# Binding a strand edge and a helix face on a Pseudomonas ACT domain

This site on an ACT domain-containing protein from Pseudomonas posed a double chemical problem. An exposed strand edge offered backbone hydrogen bonds, which demand alignment, while the largely nonpolar helix beside it called for side chains of complementary shape. A 71-residue minibinder had to satisfy both at once.

Target sequence: MPMLEAVPALPRRADVWNASNALVTVRYRIQAQAQPALMCQVLNLFALQYLIPGQINMVRHGDDLHIEVDVDAVSAHRAEVIGEKMRNLIDVDTVALETLTSALPIEQPAARAMA

Starting binder: NPNREEEWSFTDPEPLLKFLFDWFLEEQPPEAARKTGEELLRIFKRFYPGDPEFLRKAEEAFREFLEKLAQ

Backbone model:
């Protein structure tokens, strides 16, 4: 094994980006007041980011609203930023994010097999 | 108050749009419903800016909503 300085140019930066910016599917679980304009506010947060949700589920119990929104192909960081914006909406009580993972999605670039 | 569970897909967004318009009609005064409906239409157009078939359907749904408001 040569003791070459592993002075990789920015190619290793792509690996770092993949690790921190990997695209996932996120489910937002939103508890809110059943205000008619609330869905506009929630959907607008996705529209401003050019993210089309995959599925929306809504359950209304009187004055309370539970919304689930699935968004594909989003980074965990971007998903959290949107989630924080949702939490700042006046009629939103809580927002929980869940990363939906498929069973055993193994992606391991050879550059990560460090000795 | 009955529990209502609804599910929609954005591959066919028209049912959600109509459901929300109906909700605005049920729960808001006419002036507020009009404003909320206009905002919703604007948002859906932002989701599908290059889809003329959806844009036409969305405008039609909005006109139907305005007709119900006028009743």
């Amino acid at each position: 094994m040569p003791m070459l300085e592993a002075v990789p140019a920015l190619p290793r930066r792509a690996d770092v980006w993949n690790a921190s910016n990997a695209l996932v599917t996120v489910r937002y679980r939103i508890q809110a007041q059943a205000q008619p304009a609330l869905m506009c506010q929630v959907l607008n947060l996705f529209a401003l980011q050019y993210l089309i949700p995959g599925q929306i589920n809504m359950v209304r119990h009187g004055d309370d609203l539970h919304i689930e929104v699935d968004v594909d192909a989003v980074s965990a960081h971007r998903a959290e930023v949107i989630g924080e914006k949702m939490r700042n909406l006046i009629d939103v009580d809580t927002v929980a994010l869940e990363t939906l993972t498929s069973a055993l999605p193994i992606e391991q670039p050879a550059a990560r097999a460090m000795a | 108050n009955p529990n209502r569970e609804e599910e929609w897909s954005f591959t066919d967004p028209e049912p959600l749009l109509k459901f929300l318009f109906d909700w605005f009609l049920e729960e808001q005064p006419p002036e507020a419903a009009r404003k909320t409906g206009e905002e919703l239409l604007r948002i859906f157009k932002r989701f599908y800016p290059g889809d003329p078939e959806f844009l036409r359907k969305a405008e039609e749904a909005f006109r139907e909503f305005l007709e119900k408001l006028a009743q």

All structures and binding outcomes here were predictions, with no affinity measurements behind them.

At the start, the binder's strand ran along target G54 to R60, with E6, W8 and F10 making backbone hydrogen bonds. Its first helix set W23 near target P36 and paired E27 with target R60. Its second laid I43 and F47 along the target helix, around C40 to A47. Each round altered the working design, the best so far, and only an improvement replaced it.

## Round 1

F10V, L16W and I43R seemed to hurt predicted binding badly. Binder F10 had rested on target L43, I52, P53 and I56, and binder I43 on target C40, L43 and N44, while L16 only grazed the target. The variant could not be placed reliably, so its contacts were unknown. Shrinking one hydrophobic side chain and putting charge on another were plausible causes.

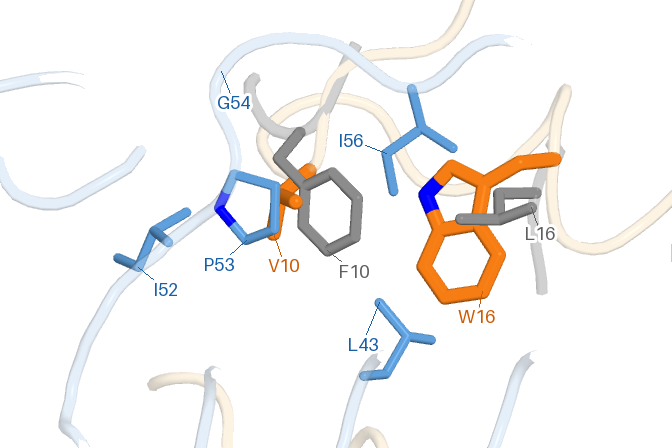
F10V and L16W near target L43, I52, P53 and I56, with old side chains gray, new ones orange and target residues blue. Throughout, dashed lines are the polar contacts of just the one model drawn; the text goes by what most predictions agree on, which may be fewer bonds.

## Round 2

With P2D, E7D and E27K, predicted affinity fell. Binder D7 traded contact with target Q55 for a hydrogen bond to N57, and position 2 stayed peripheral. K27 lay against target P36, giving up the salt bridge to R60. That charge reversal was the likeliest cost.

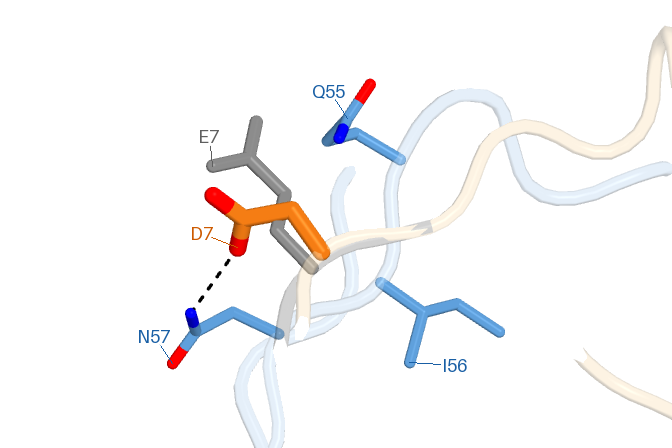
E7D beside target Q55, I56 and N57.

## Round 3

Against the working design, F10Y, R46Y and F47H were predicted to bind far more weakly. Binder F47 had spanned target L43, F46, A47, I52 and P53, but histidine reached only A47. Y10 kept only target I52, and Y46 lost arginine's hold on target A47 and L48. More polar rings may have suited this greasy patch poorly.

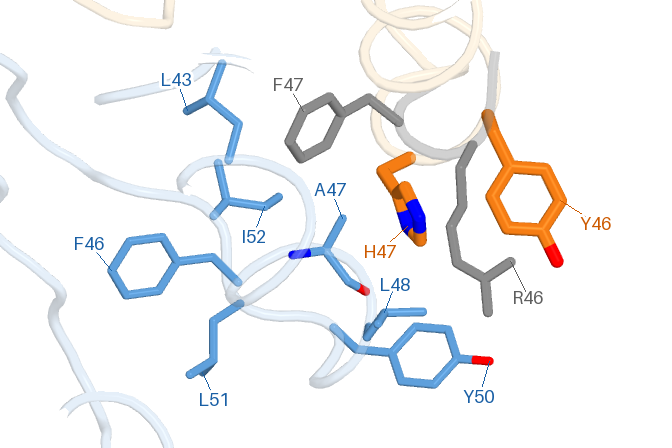
F47H and R46Y near target L43, F46, A47, L48 and I52.

## Round 4

N3H, E7L and F10E appeared very damaging to predicted binding. Binder N3 had hydrogen-bonded to target H61 and E7 had touched target Q55, but no trustworthy complex emerged to show their replacements. I suspected E10 most, since a carboxylate is costly to bury among leucines and isoleucines.

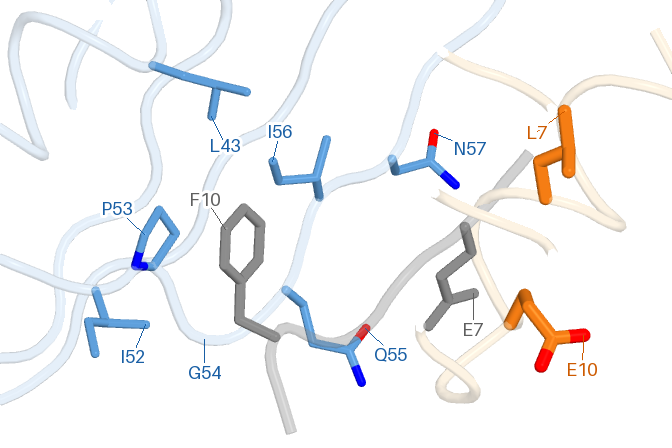
F10E and E7L laid onto the earlier design's pose, near target L43, I52, Q55 and I56.

## Round 5

After L20W and R46M, computed affinity decreased. Binder W20 kept leucine's contact with target M39 and added L43, but M46 retained only target A47, dropping L48. Binder W8 also came off target I56. The extra reach of tryptophan did not make up for whatever the pair cost.

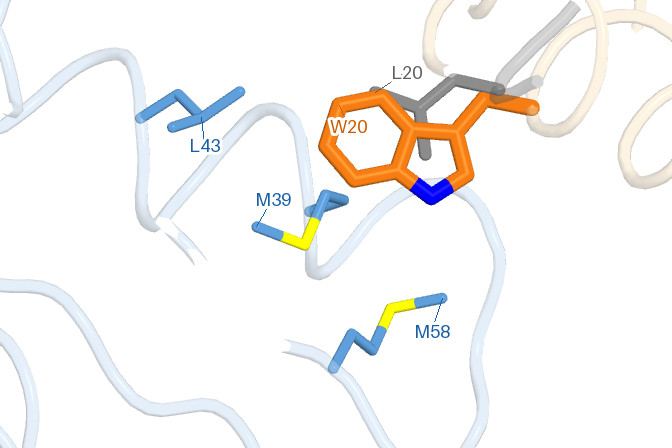
L20W beside target M39, L43 and M58.

## Round 6

The N1L and I43W variant was predicted to be far weaker than the working design. Binder position 1 stayed off the interface, which pointed to position 43. There tryptophan left target C40 and N44 to lie on L43 and A47, and binder F10 lost target I56. The indole was probably too bulky for this seat between helices.

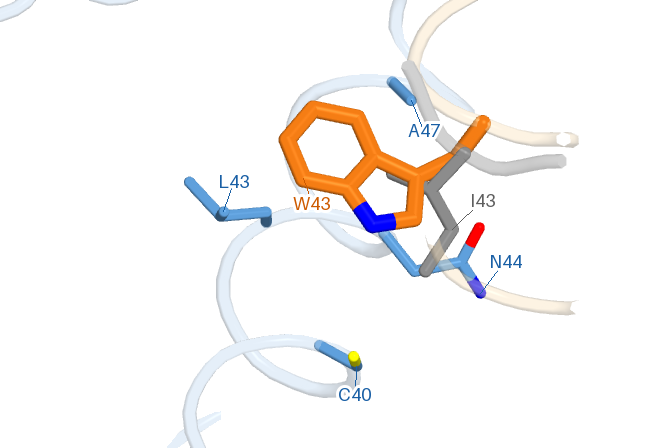
I43W against target C40, L43, N44 and A47.

## Round 7

E5Y, S9D and I43F looked severely harmful to predicted binding. Binder E5 had lain on target V59, and S9 had just brushed target G54. The new complex was too uncertain to interpret, although another ring at binder position 43 fitted the suspicion of crowding.

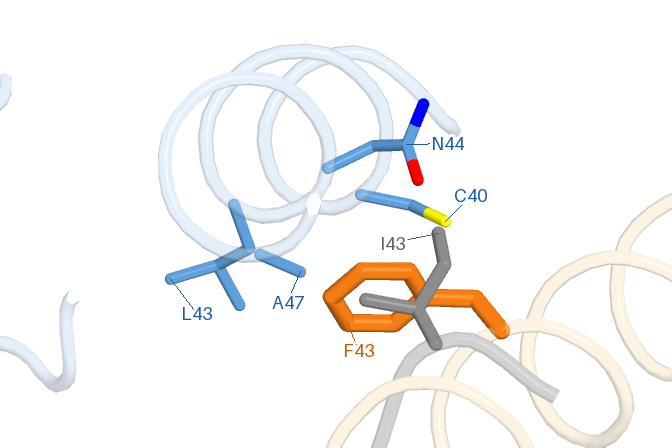
I43F near target C40, L43, N44 and A47.

## Round 8

Q28W, R46V and Y48V lowered predicted affinity. Binder W28 added target A37 to P36, V46 exchanged target L48 for Y50, and V48 lost a faint contact with target I52. The binder also moved and its strand changed register: the backbone of E6 switched from target M58 to R60, and that of W8 from I56 to M58. So much rearrangement obscured the cause.

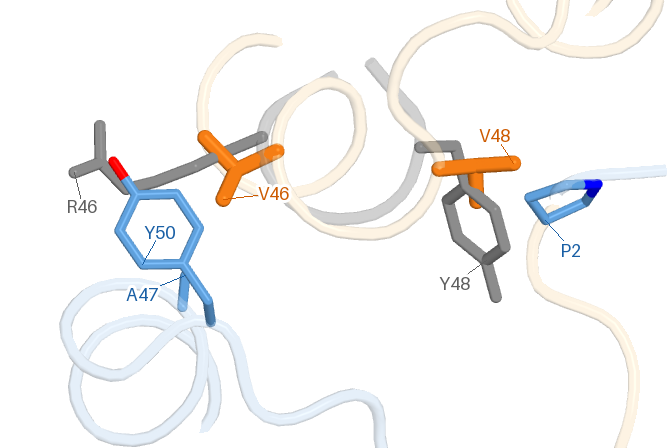
R46V and Y48V near target A47 and Y50, with the old binder laid onto the new pose.

## Round 9

Compared with the working design, F19N, F24L and E39D were predicted to be about equivalent, and were not kept. Binder N19 and D39 let go of target M58 and C40 respectively, while L24 still covered target P36. The binder resettled, losing the backbone bonds of E6 and W8. New contacts may have compensated: binder L16 reached target I56, L20 reached M58, and S9 hydrogen-bonded to N57.

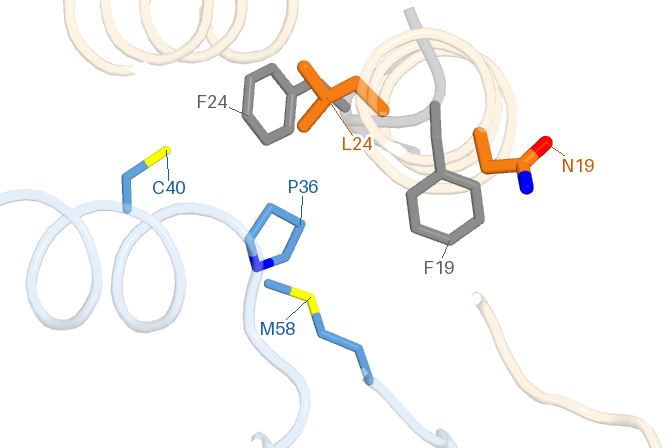
F24L and F19N near target P36, C40 and M58.

## Round 10

E6S, E7A and W23Q seemed to impair predicted binding. Binder W23 had nestled among target A34, Q35, P36, M58 and L65, whereas glutamine merely skimmed M58 and R60. S6 and A7 were also left loosely against the target strand, with the hydrogen bonds at position 6 gone. Either loss could have mattered.

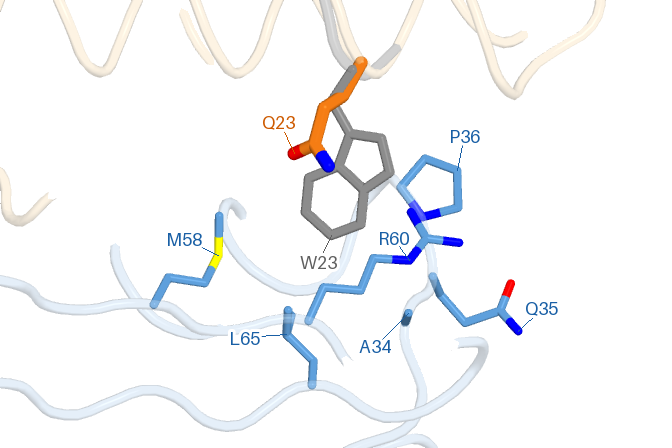
W23Q among target A34, Q35, P36, M58 and L65.

## Round 11

With F10Y, T36I and F47Y, predicted affinity dropped steeply. Binder Y47 preserved phenylalanine's contacts and added a hydrogen bond to the backbone of target L43, while I36 loosened from target A37. Y10 left its hydrophobic patch for target M58 and bonded to the I56 backbone as the strand slipped. F10Y, shared with round 3, was a suspect but was never isolated.

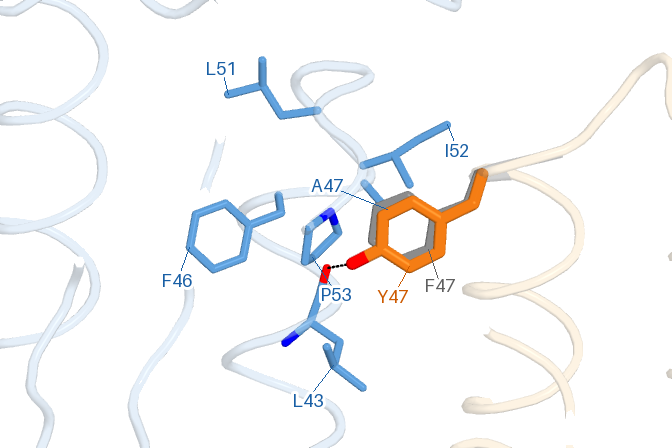
F47Y near target L43, F46, A47, I52 and P53, with the old binder laid onto the new pose.

## Round 12

W23S, T36Q and R42K gave a far weaker predicted binder than the working design. Binder Q36 still met target A37, and position 42 remained out of contact. Serine kept none of W23's contacts, so vacating the space between target P36, M58 and L65 was the most convincing explanation.

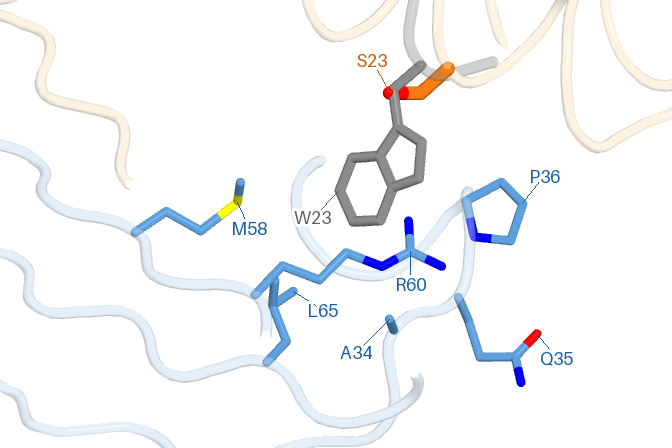
W23S among target A34, Q35, P36, M58 and L65.

## Round 13

L20A, E27R and I43L appeared to weaken predicted binding greatly. Binder A20 still touched target M39, and the new leucine kept target C40 and N44 but lost target L43. R27 replaced the salt bridge with a positive charge next to target R60. Although the binder slid and E6 formed its own salt bridge to that arginine, repulsion remained a likely penalty.

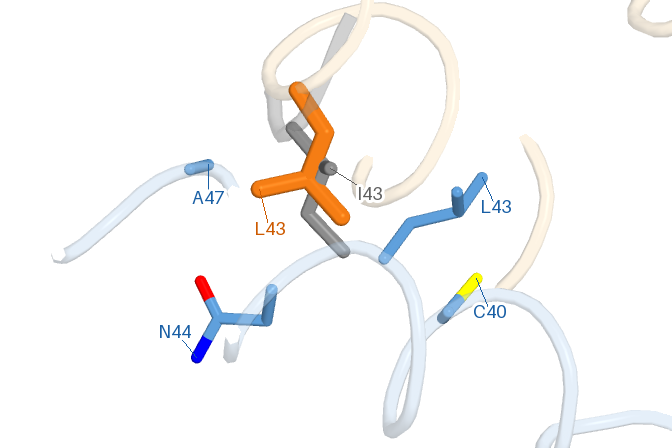
I43L against target C40, L43, N44 and A47.

## Round 14

As a result of I43L and F47M, predicted affinity increased, and both entered the working design. Binder L43 touched target C40 and N44, and M47 only target A47, so each had fewer partners than before. The binder moved, with E6 now backbone-bonded to target R60, F10 to I56, and E5 and E7 lying on H61 and V59 respectively.

Flexible methionine may have eased this arrangement. Similar slips had accompanied poorer variants, however, so the contacts alone did not explain the gain. The presence of I43L in round 13 also showed how little a combined result says about one substitution.

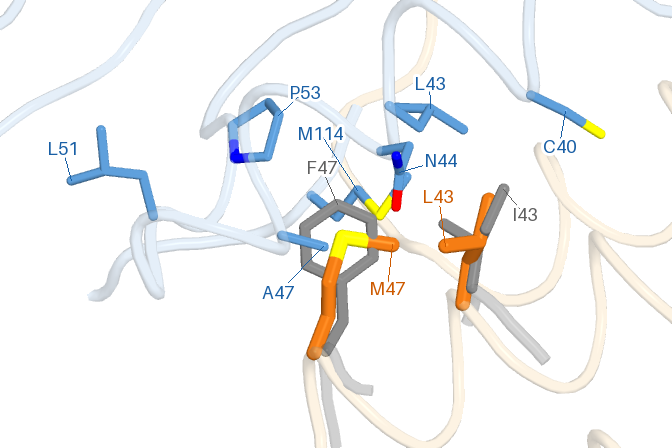
F47M and I43L near target C40, L43, N44, A47 and P53.

## Round 15

Against the new working design, R4L, P13E and E27A were predicted to be much weaker. Binder position 4 was marginal and 13 made no contact. A27 touched target P36 but could not pair with R60, and binder E6 lost its backbone bond there too. Since alanine brings no repulsion, the salt bridge itself seemed valuable.

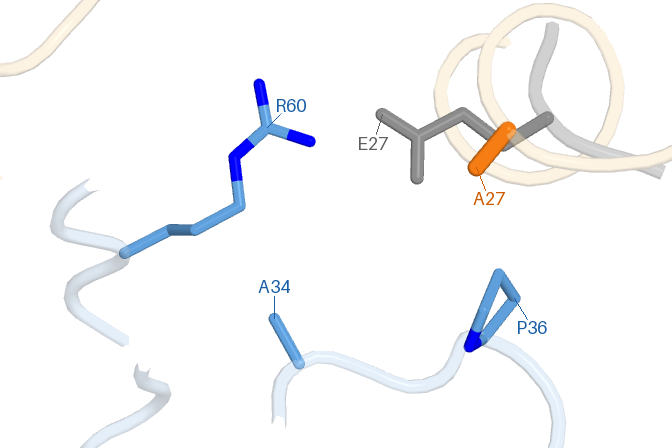
E27A near target A34, P36 and R60.

## Round 16

E7S, F10V and E39R seemed to cost a great deal of predicted binding. Binder S7 came away from target V59, V10 lost the backbone bond to target I56, and R39 only brushed target C40 and N44. Binder S9 also lost a hydrogen bond to target Q55, suggesting that the strand had loosened along its length.

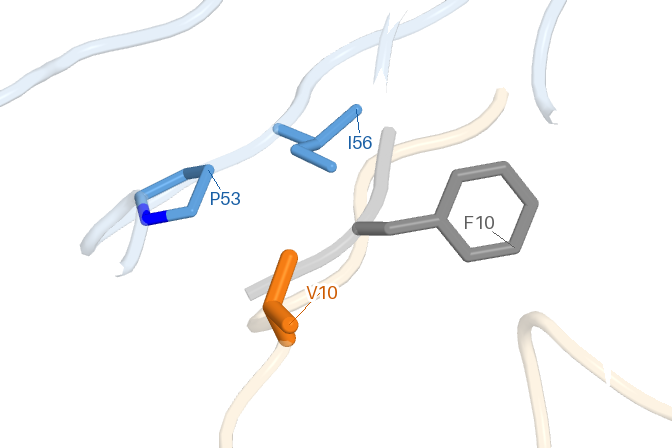
F10V near target P53 and I56, with the old binder laid onto the new pose.

## Round 17

Following E7K, Q28H and F44H, computed affinity declined. Binder K7 and H28 preserved the contacts with target V59 and P36, and E5 gained a hydrogen bond to target H61. H44, however, largely withdrew from target L43, where phenylalanine had presumably given better nonpolar cover.

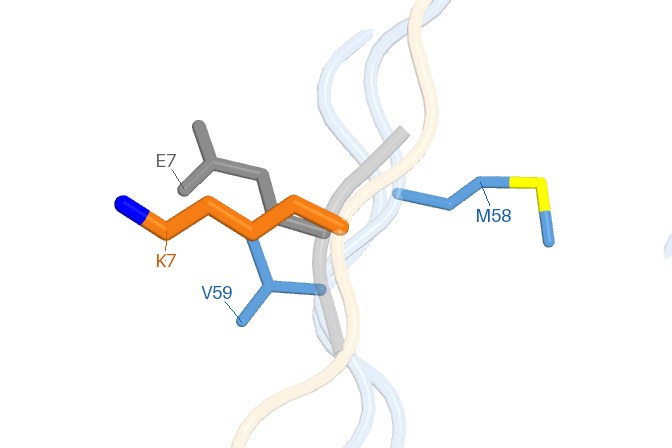
E7K beside target M58 and V59.

## Round 18

The N3H, W23M and L43Y variant was predicted to bind far less well than the working design. Binder position 3 stayed marginal, Y43 retained target C40 and N44, and F24 gained target C40. M23 kept only target P36 from tryptophan's broad footprint, suggesting that hydrophobicity without the large ring was insufficient, though tyrosine's bulk may also have contributed.

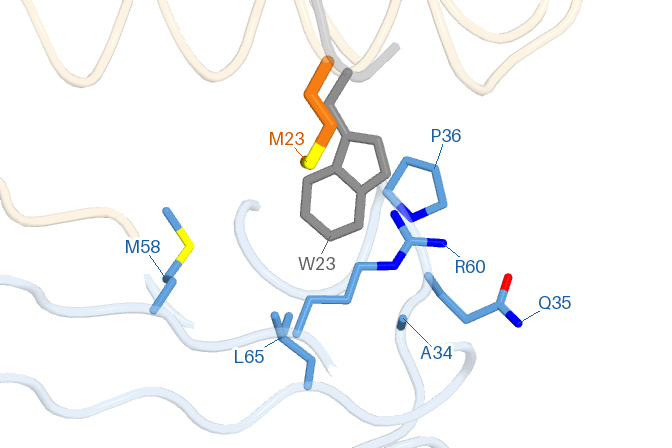
W23M among target A34, Q35, P36, M58 and L65.

## Round 19

K18R, E39D and L43I seemed to help predicted binding, and all were kept. Binder R18 stayed off the target and D39 only grazed target C40. The restored isoleucine regained target L43 alongside C40 and N44, and binder R46 picked up target A47. A better fit of the branched side chain was the simplest reading, though it was not tested alone.

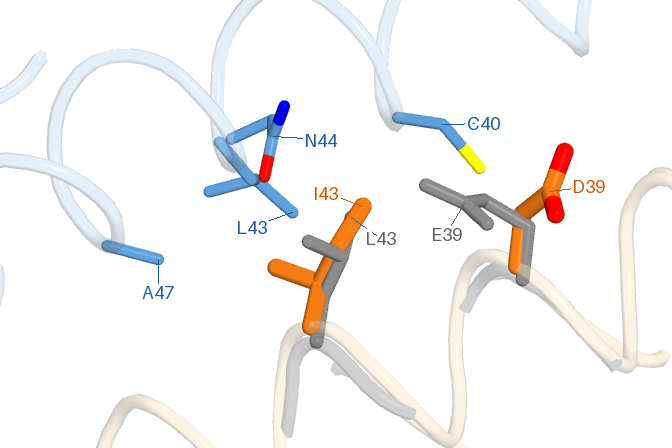
L43I and E39D near target C40, L43, N44 and A47.

## The final design

The round 19 design was the best overall, with a confidently modelled interface and far better predicted binding than the start. Because position 43 had reverted, it differed only by K18R, E39D and F47M.

Final binder: NPNREEEWSFTDPEPLLRFLFDWFLEEQPPEAARKTGEDLLRIFKRMYPGDPEFLRKAEEAFREFLEKLAQ

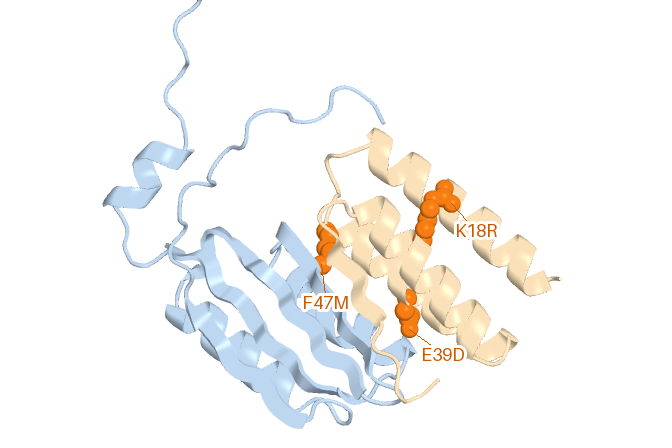
The final complex, with the target pale blue, the binder pale orange and side chains that differ from the start as orange spheres.

## What this target wanted

Substitutions always came in groups, so these preferences were inferences. Along the target strand, the predictions favored backbone pairing of binder E6, W8 and F10 with target R60, M58 and I56, supported by hydrogen bonds from S9 to target Q55 and N57. They favored keeping phenylalanine at binder position 10, although its final contact was through the backbone and did not explain that preference.

On the binder's first helix, they favored tryptophan at 23 against target A34 to P36 and L65, and glutamate at 27 opposite target R60. On the second, they favored a medium aliphatic residue at 43, probably isoleucine, against target C40, L43 and N44. Beside it they favored phenylalanine at 44 over target L43, arginine at 46 along target A47 and L48, and methionine at 47 against target L43, A47 and P53.

The predictions argued against shrinking binder W23, neutralizing or reversing the charge of E27, placing rings or arginine at 43, and introducing more polar side chains at 10, 44 or 47.